A nanobody against a GntR family regulator

A phenylalanine on one of the target's helices offers the only aromatic ring in this binding site. The target is a GntR family transcriptional regulator from Bacillales, possibly just one domain of it, and the binder is a nanobody. All structures and binding effects here are computed, and none is an experimental finding.

Target sequence: MFIQIEPLSNVPIYEQVTRQIIEGIARGDMGPGDTLPSVRSLAADLGVNMHTVNKSYHELEAKGIITIRAKSGAIIRSTEERALTPEQLQQIEKNLKPVVAEGMVLGATVDQIEHMMKKVFADLQLPAEGV

Starting nanobody: QVQLVETGGGLVQPGGSLRLSCTASGFNYTPFKETWYRQAPGKQRELVAVIISALDLTNYTDSVRGRFTISRDNTKNMVYLQMNSLKPEDTAVYYCNVFLSSSWGQGTQVTVSS

Backbone model:
Amino acid sequence: MFIQIEPLSNVPIYEQVTRQIIEGIARGDMGPGDTLPSVRSLAADLGVNMHTVNKSYHELEAKGIITIRAKSGAIIRSTEERALTPEQLQQIEKNLKPVVAEGMVLGATVDQIEHMMKKVFADLQLPAEGV
Amino acid sequence: QVQLVETGGGLVQPGGSLRLSCTASGFNYTPFKETWYRQAPGKQRELVAVIISALDLTNYTDSVRGRFTISRDNTKNMVYLQMNSLKPEDTAVYYCNVFLSSSWGQGTQVTVSS
Repeated sequence: MFIQIEPLSNVPIYEQVTRQIIEGIARGDMGPGDTLPSVRSLAADLGVNMHTVNKSYHELEAKGIITIRAKSGAIIRSTEERALTPEQLQQIEKNLKPVVAEGMVLGATVDQIEHMMKKVFADLQLPAEGV
Repeated sequence: QVQLVETGGGLVQPGGSLRLSCTASGFNYTPFKETWYRQAPGKQRELVAVIISALDLTNYTDSVRGRFTISRDNTKNMVYLQMNSLKPEDTAVYYCNVFLSSSWGQGTQVTVSS
């Protein structure tokens, strides 16, 4: 599993972990039925506090992305096990709106924003490192 | 329940061509992307090609780029892999899959030998 922590970032470390796990699943670095390492093992690998990794795993479980298993780490859930709810879609839209608005205020064109989305899809199309 | 059926494999000489087909059914969601994988004996399953058909966006692993083409026929709900200029190292069982499905089909055997 490839996760790179940026200690000087404005983004809390637990959120960096959460985001990179989600992006890894989207790219296909890991998928449904795969297991994440134990909290202890991942914390040791990343050189971070176990509480930080534990917080990330609970956030992922609250989002319905993983199922935490005692002593077994966590298992990535399939979309077959749950459907996207209107509430989840609304939350994604709420998170997206401020990012789009910032682009608009900074002078991005509609075409530039649409191109950014296509580039993001392309960046998420394949595993990052030869899976 | 998702069901995946791969067809079109066979025995072919080096330099030959094959067209693989994938029928996928039973979704309770619209898959974001579809992928072809292959697995040679004793090796790990590896990605071959991916398509996000809604965006007409395709990509390939380096070893097949320029030789293989992934496509989708939305009217038939089928995903294809056109394989040209086949090499012995393309010999594998080929599987299709849809994003975030834990289901796999039986695959289709492709054998390239003289």

Residues are numbered sequentially along each chain, without an antibody numbering scheme. That ring is the target's Phe121, and the binder initially meets it with Phe32 from CDR1 and Leu55 and Leu57 from CDR2. CDR3 lies against the target's Ala26, Pro32, Thr79 and Glu80. Each step makes one or two swaps in the baseline, the best design so far.

Q: What is the predicted net effect of F32Y+N59Y on binding?

A: A net loss. In the baseline, Phe32 rests on the target's Phe121, and Asn59 in CDR2 on its Leu126. One swap adds a hydroxyl and the other a whole ring. The variant cannot be placed reliably, so neither can be singled out. The starting design stays.

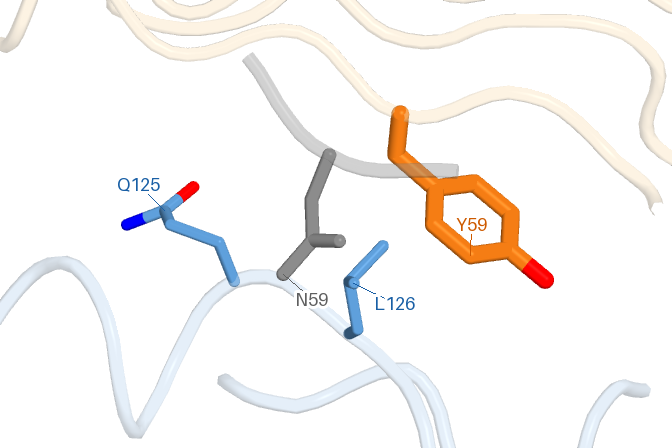
N59Y near the target's Gln125 and Leu126, with the old side chain gray, the new one orange and target residues blue. Only one of the repeated predictions is pictured each time, with dashes for its possible hydrogen bonds; a bond that most other predictions lack is treated as absent in the text.

Q: Is F32S+S102G modelled as a stronger binder, a weaker one, or no different?

A: Weaker. Serine removes the ring facing the target's Phe121, while glycine removes the CDR3 hydroxyl that hydrogen-bonds to its Glu80. Either loss could matter, but the new contacts are uncertain. The baseline stands.

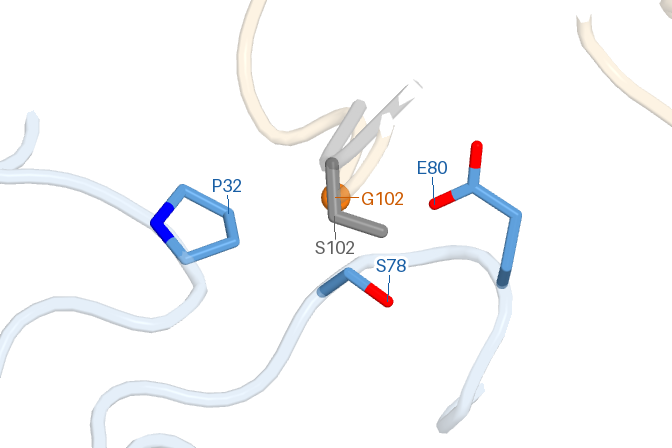
S102G with the target's Pro32, Ser78 and Glu80.

Q: Would L57N+S102V set predicted binding back?

A: Yes, it worsens. The binder's Leu57 lies against the target's Phe121, and polar asparagine may suit that ring less well. Valine cannot supply Ser102's side-chain hydrogen bond to the target's Glu80. With no dependable model of the complex, both explanations are tentative. We keep the baseline.

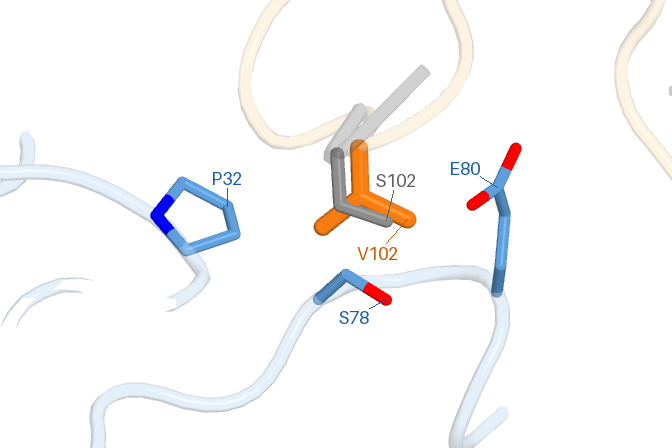
S102V beside the target's Pro32, Ser78 and Glu80.

Q: Is I52R expected to be deleterious to binding?

A: Yes, severely, and it is dropped. Ile52 in CDR2 sits against the target's Gln125. No clear binding geometry emerges for arginine, but since this swap comes alone, we can infer that a long, charged chain fits poorly in place of the compact, nonpolar one.

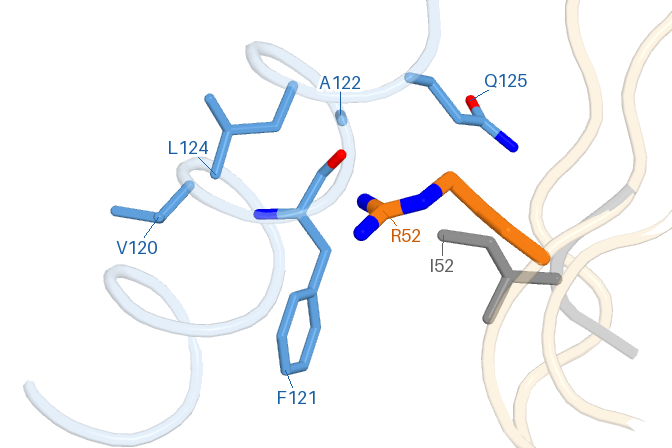
I52R laid onto the baseline's pose, with the target's Val120, Phe121, Ala122, Leu124 and Gln125.

Q: Can K33Y+S102K be regarded as beneficial in the model?

A: No, it is highly detrimental. Lys33 in CDR1 hydrogen-bonds to the target's backbone at Ala26, Leu124 and Gln125. A lysine's ammonium group can donate to several carbonyls at once, which tyrosine's hydroxyl cannot match. The binder also gives up the Ser102 hydroxyl that meets the target's Glu80. The variant's placement is unresolved, and the baseline holds.

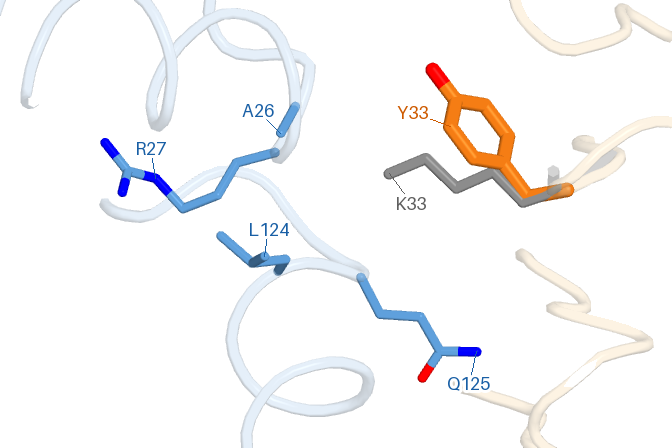
K33Y superimposed on the baseline's pose, with the target's Ala26, Arg27, Leu124 and Gln125.

Q: Does L100S reduce the binder's predicted affinity?

A: Yes, sharply. Leu100 in CDR3 nestles against the target's Pro32 and Thr79, and forms a backbone-to-backbone hydrogen bond with the latter. Serine could still make that bond, so the lost nonpolar bulk is the likelier cause, although no trustworthy structure confirms it. Leucine stays.

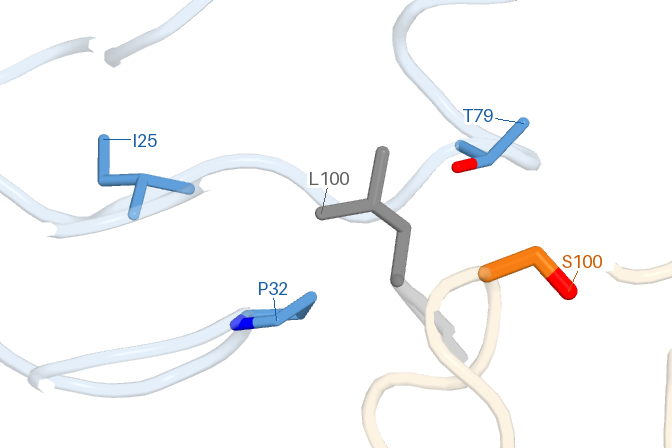
L100S with the target's Ile25, Pro32 and Thr79.

Q: What does L57I+L100D do to computed binding overall?

A: It brings a large loss. Isoleucine keeps the binder's position 57 nonpolar but moves its branch nearer the backbone. Aspartate puts a charge where leucine met the target's Pro32 and Thr79. Given the serine result, aspartate is the natural suspect, but the swaps are not separated and the pose is uncertain. Neither is kept.

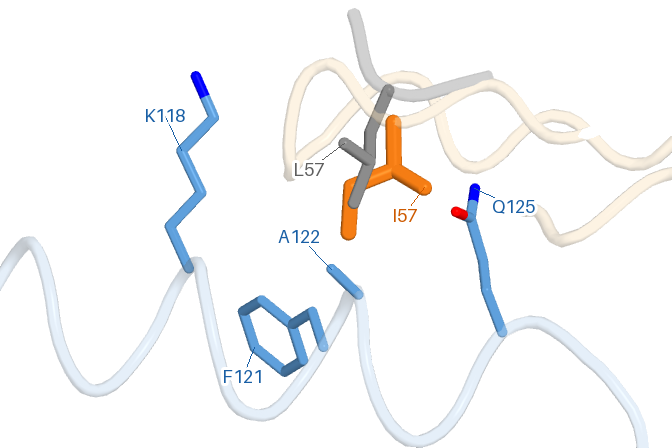
L57I laid onto the baseline's pose, with the target's Lys118, Phe121, Ala122 and Gln125.

Q: Where do the predictions put K33Q+L100F: stronger, weaker or unchanged?

A: Much weaker. Glutamine can donate hydrogen bonds to the target's backbone, but lacks Lys33's charge and reach. Phenylalanine keeps the binder's position 100 nonpolar, though its rigid ring may fit badly by the target's Pro32. The complex is too uncertain to decide between these readings, and the baseline remains.

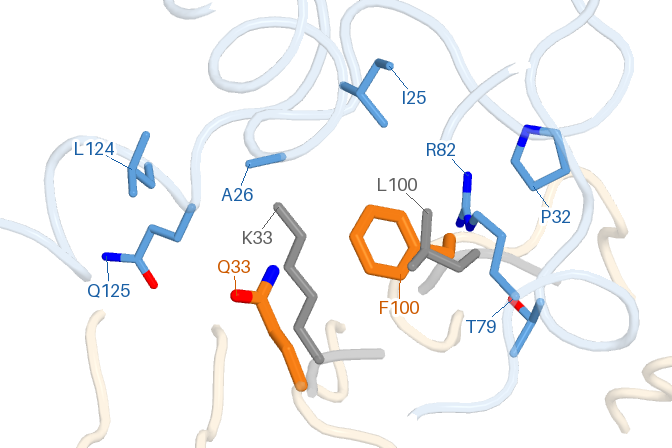
L100F and K33Q with the target's Ile25, Ala26, Pro32, Thr79, Arg82, Leu124 and Gln125.

Q: Would L55F+L100M move modelled binding backward?

A: No, forward, and this becomes the baseline. Where Leu55 met only the target's Phe121, Phe55 also covers Met117 and Lys118 along the same helix. Met100 keeps leucine's contacts, reaches the target's Ile25 and adds a hydrogen bond to Thr79 from its backbone. A broad ring on the helix and a flexible nonpolar chain in CDR3 plausibly both help, though their shares are unknown. Elsewhere, the binder's Ile52 gains contact with Phe121, while its Tyr29 leaves Thr79.

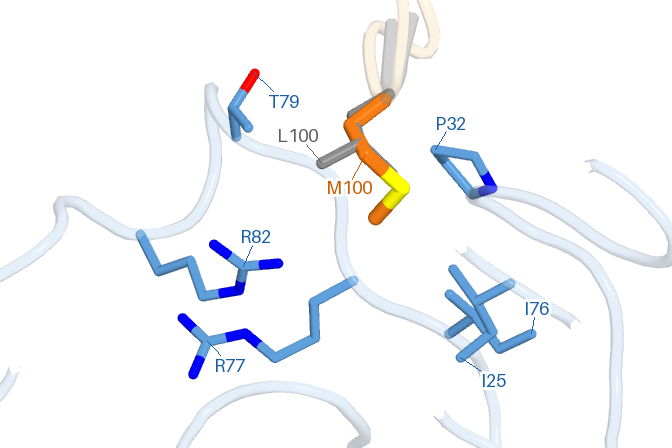
L100M among the target's Ile25, Pro32, Ile76, Arg77, Thr79 and Arg82.

Q: Is F32L+L57I predicted to harm binding?

A: No, it is advantageous, and both swaps carry forward. Leu32 still meets the target's Phe121, so an aromatic partner is not required there. Ile57 retains leucine's current contacts with the target's Lys118, Phe121 and Ala122, but trades a backbone hydrogen bond to Gln125 for packing against it. The binder's Asn59 gains a hydrogen bond to Gln125, perhaps compensating. The contacts do not clearly account for the gain.

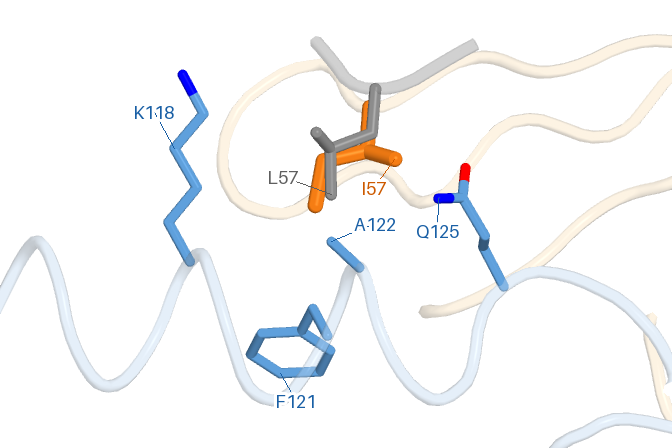
L57I with the target's Lys118, Phe121, Ala122 and Gln125.

Q: Is A54I+I57L expected to benefit engagement of the target?

A: Yes, and it becomes the baseline. Ala54 in CDR2 already touches the target's Phe121, and isoleucine offers that ring more nonpolar surface. Restored Leu57 regains its backbone hydrogen bond to the target's Gln125 while giving up packing on Ala122 and Gln125. Since opposite swaps at position 57 each appear in an improved pair, we cannot say which residue is preferable.

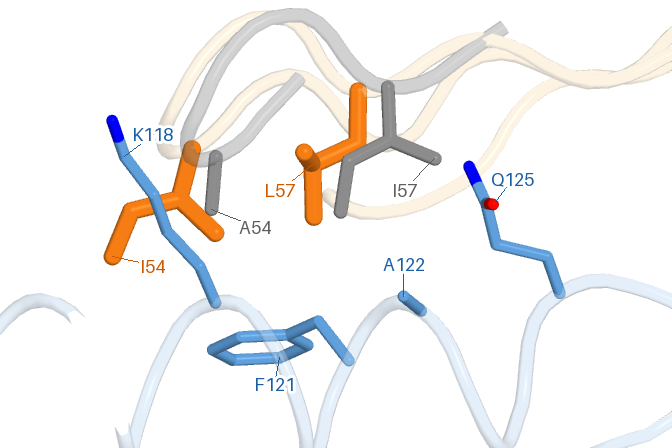
I57L and A54I with the target's Lys118, Phe121, Ala122 and Gln125.

Q: Does T58L lower the computed affinity?

A: No, it leaves it about as is. Both threonine and leucine at this CDR2 position only graze the target's Gln125, so their chemistry probably has little to act on. Thr58 stays.

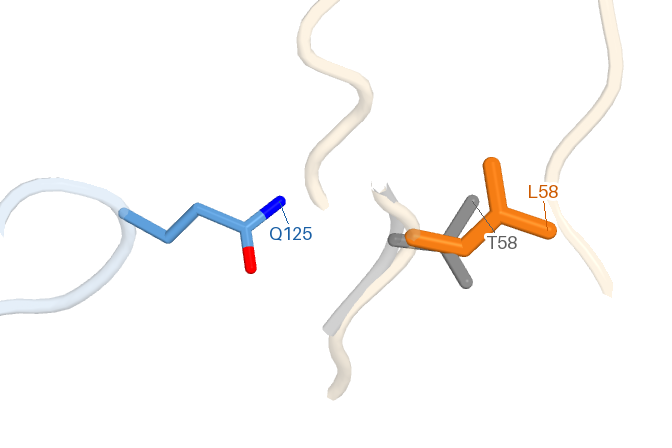
T58L near the target's Gln125.

Q: On balance, how does I52T+L57T affect predicted binding?

A: It causes a large loss. Each threonine adds a side-chain hydrogen bond to the target's Gln125, and Thr52 keeps isoleucine's contacts. But Thr57 no longer covers the target's Lys118 and Phe121, and the binder's Asn59, Phe99 and Ser102 each lose a contact. The new bonds apparently cannot repay the lost packing, perhaps because water already satisfies such polar groups before binding. The baseline stands.

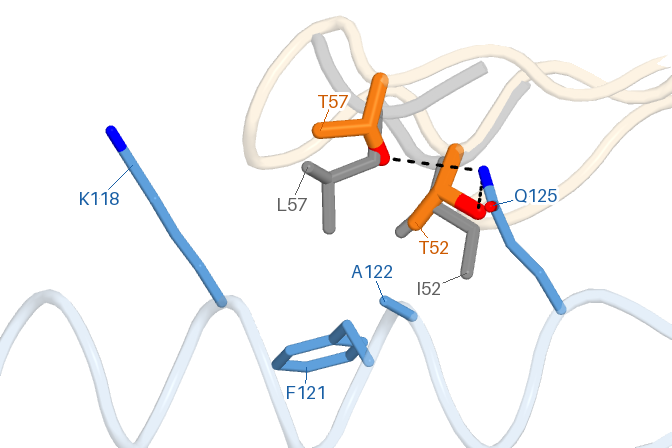
L57T and I52T with the target's Lys118, Phe121, Ala122 and Gln125.

Q: Does the model class S101W as stronger, weaker or no change?

A: Stronger, and it carries forward. Ser101 in CDR3 hydrogen-bonds to the target's Glu80, whereas tryptophan lies against Glu81. The binder's Val2, Tyr29 and Met100 gain packing on the target's Glu81, Arg82 and Thr79 respectively. Met100 loses a hydrogen bond to Thr79, and Ser102 loses its bonds to the target's Ser78 and Glu80. The large ring seems to favor a different fit against this loop, with broader packing outweighing those bonds.

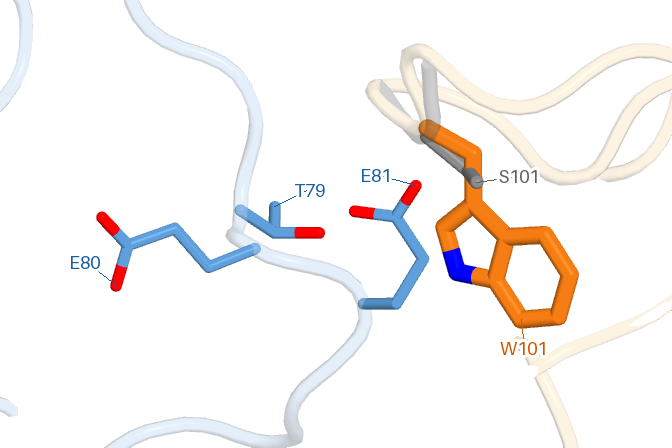
S101W with the target's Thr79, Glu80 and Glu81.

Q: Would Y29K+F55L be a setback for predicted binding?

A: Yes, a large one. Tyr29 in CDR1 hydrogen-bonds to the target's Glu81 backbone and rests on Arg82 and Ala83, while lysine finds no lasting contact. Leu55 keeps the target's Lys118 and Phe121 but loses Met117. The binder's Trp101 and Ser102 also slip from Glu81 to Glu80. Both rings plausibly matter, though they are removed together. The baseline holds.

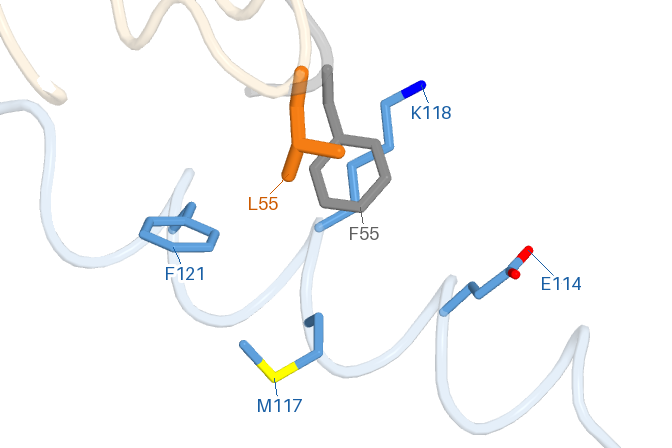
F55L with the target's Glu114, Met117, Lys118 and Phe121.

The best design overall is therefore the starting nanobody with F32L+A54I+L55F+L100M+S101W. It is predicted to bind far better than the start, with a confidently modelled interface.

Final sequence: QVQLVETGGGLVQPGGSLRLSCTASGFNYTPLKETWYRQAPGKQRELVAVIISIFDLTNYTDSVRGRFTISRDNTKNMVYLQMNSLKPEDTAVYYCNVFMWSSWGQGTQVTVSS

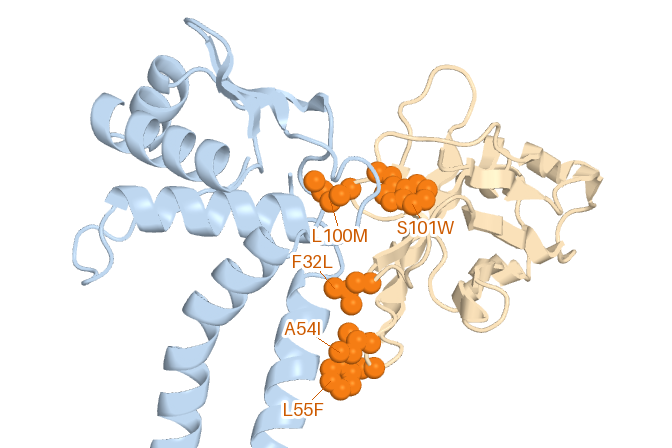
The final complex, with the target pale blue, the binder pale orange and side chains that differ from the start as orange spheres.

What does this target want from a binder? The predictions favor a nonpolar cluster around its Phe121, supplied by the binder's Leu32, Ile52, Ile54, Phe55 and Leu57, with the ring at 55 extending along the helix to Met117. They favor keeping Lys33 to hydrogen-bond to the target's backbone, and the binder's Asn59 alongside Gln125, although both were changed only in pairs.

On the other side of the site, they favor a flexible nonpolar chain at binder position 100, against the target's Ile25, Pro32 and Thr79. The target's loop from Glu81 to Ala83 suits the binder's aromatic Trp101 and Tyr29, with its Ser102 and Ser103 hydrogen-bonding to Glu81.

The clearest things to avoid are arginine at binder position 52 and serine at 100, each a large predicted loss on its own. Paired swaps also argue against polar residues at 32 and 57, and against aspartate or a rigid ring at 100. Around Phe121, the predictions favor keeping nonpolar packing over trading it for extra hydrogen bonds.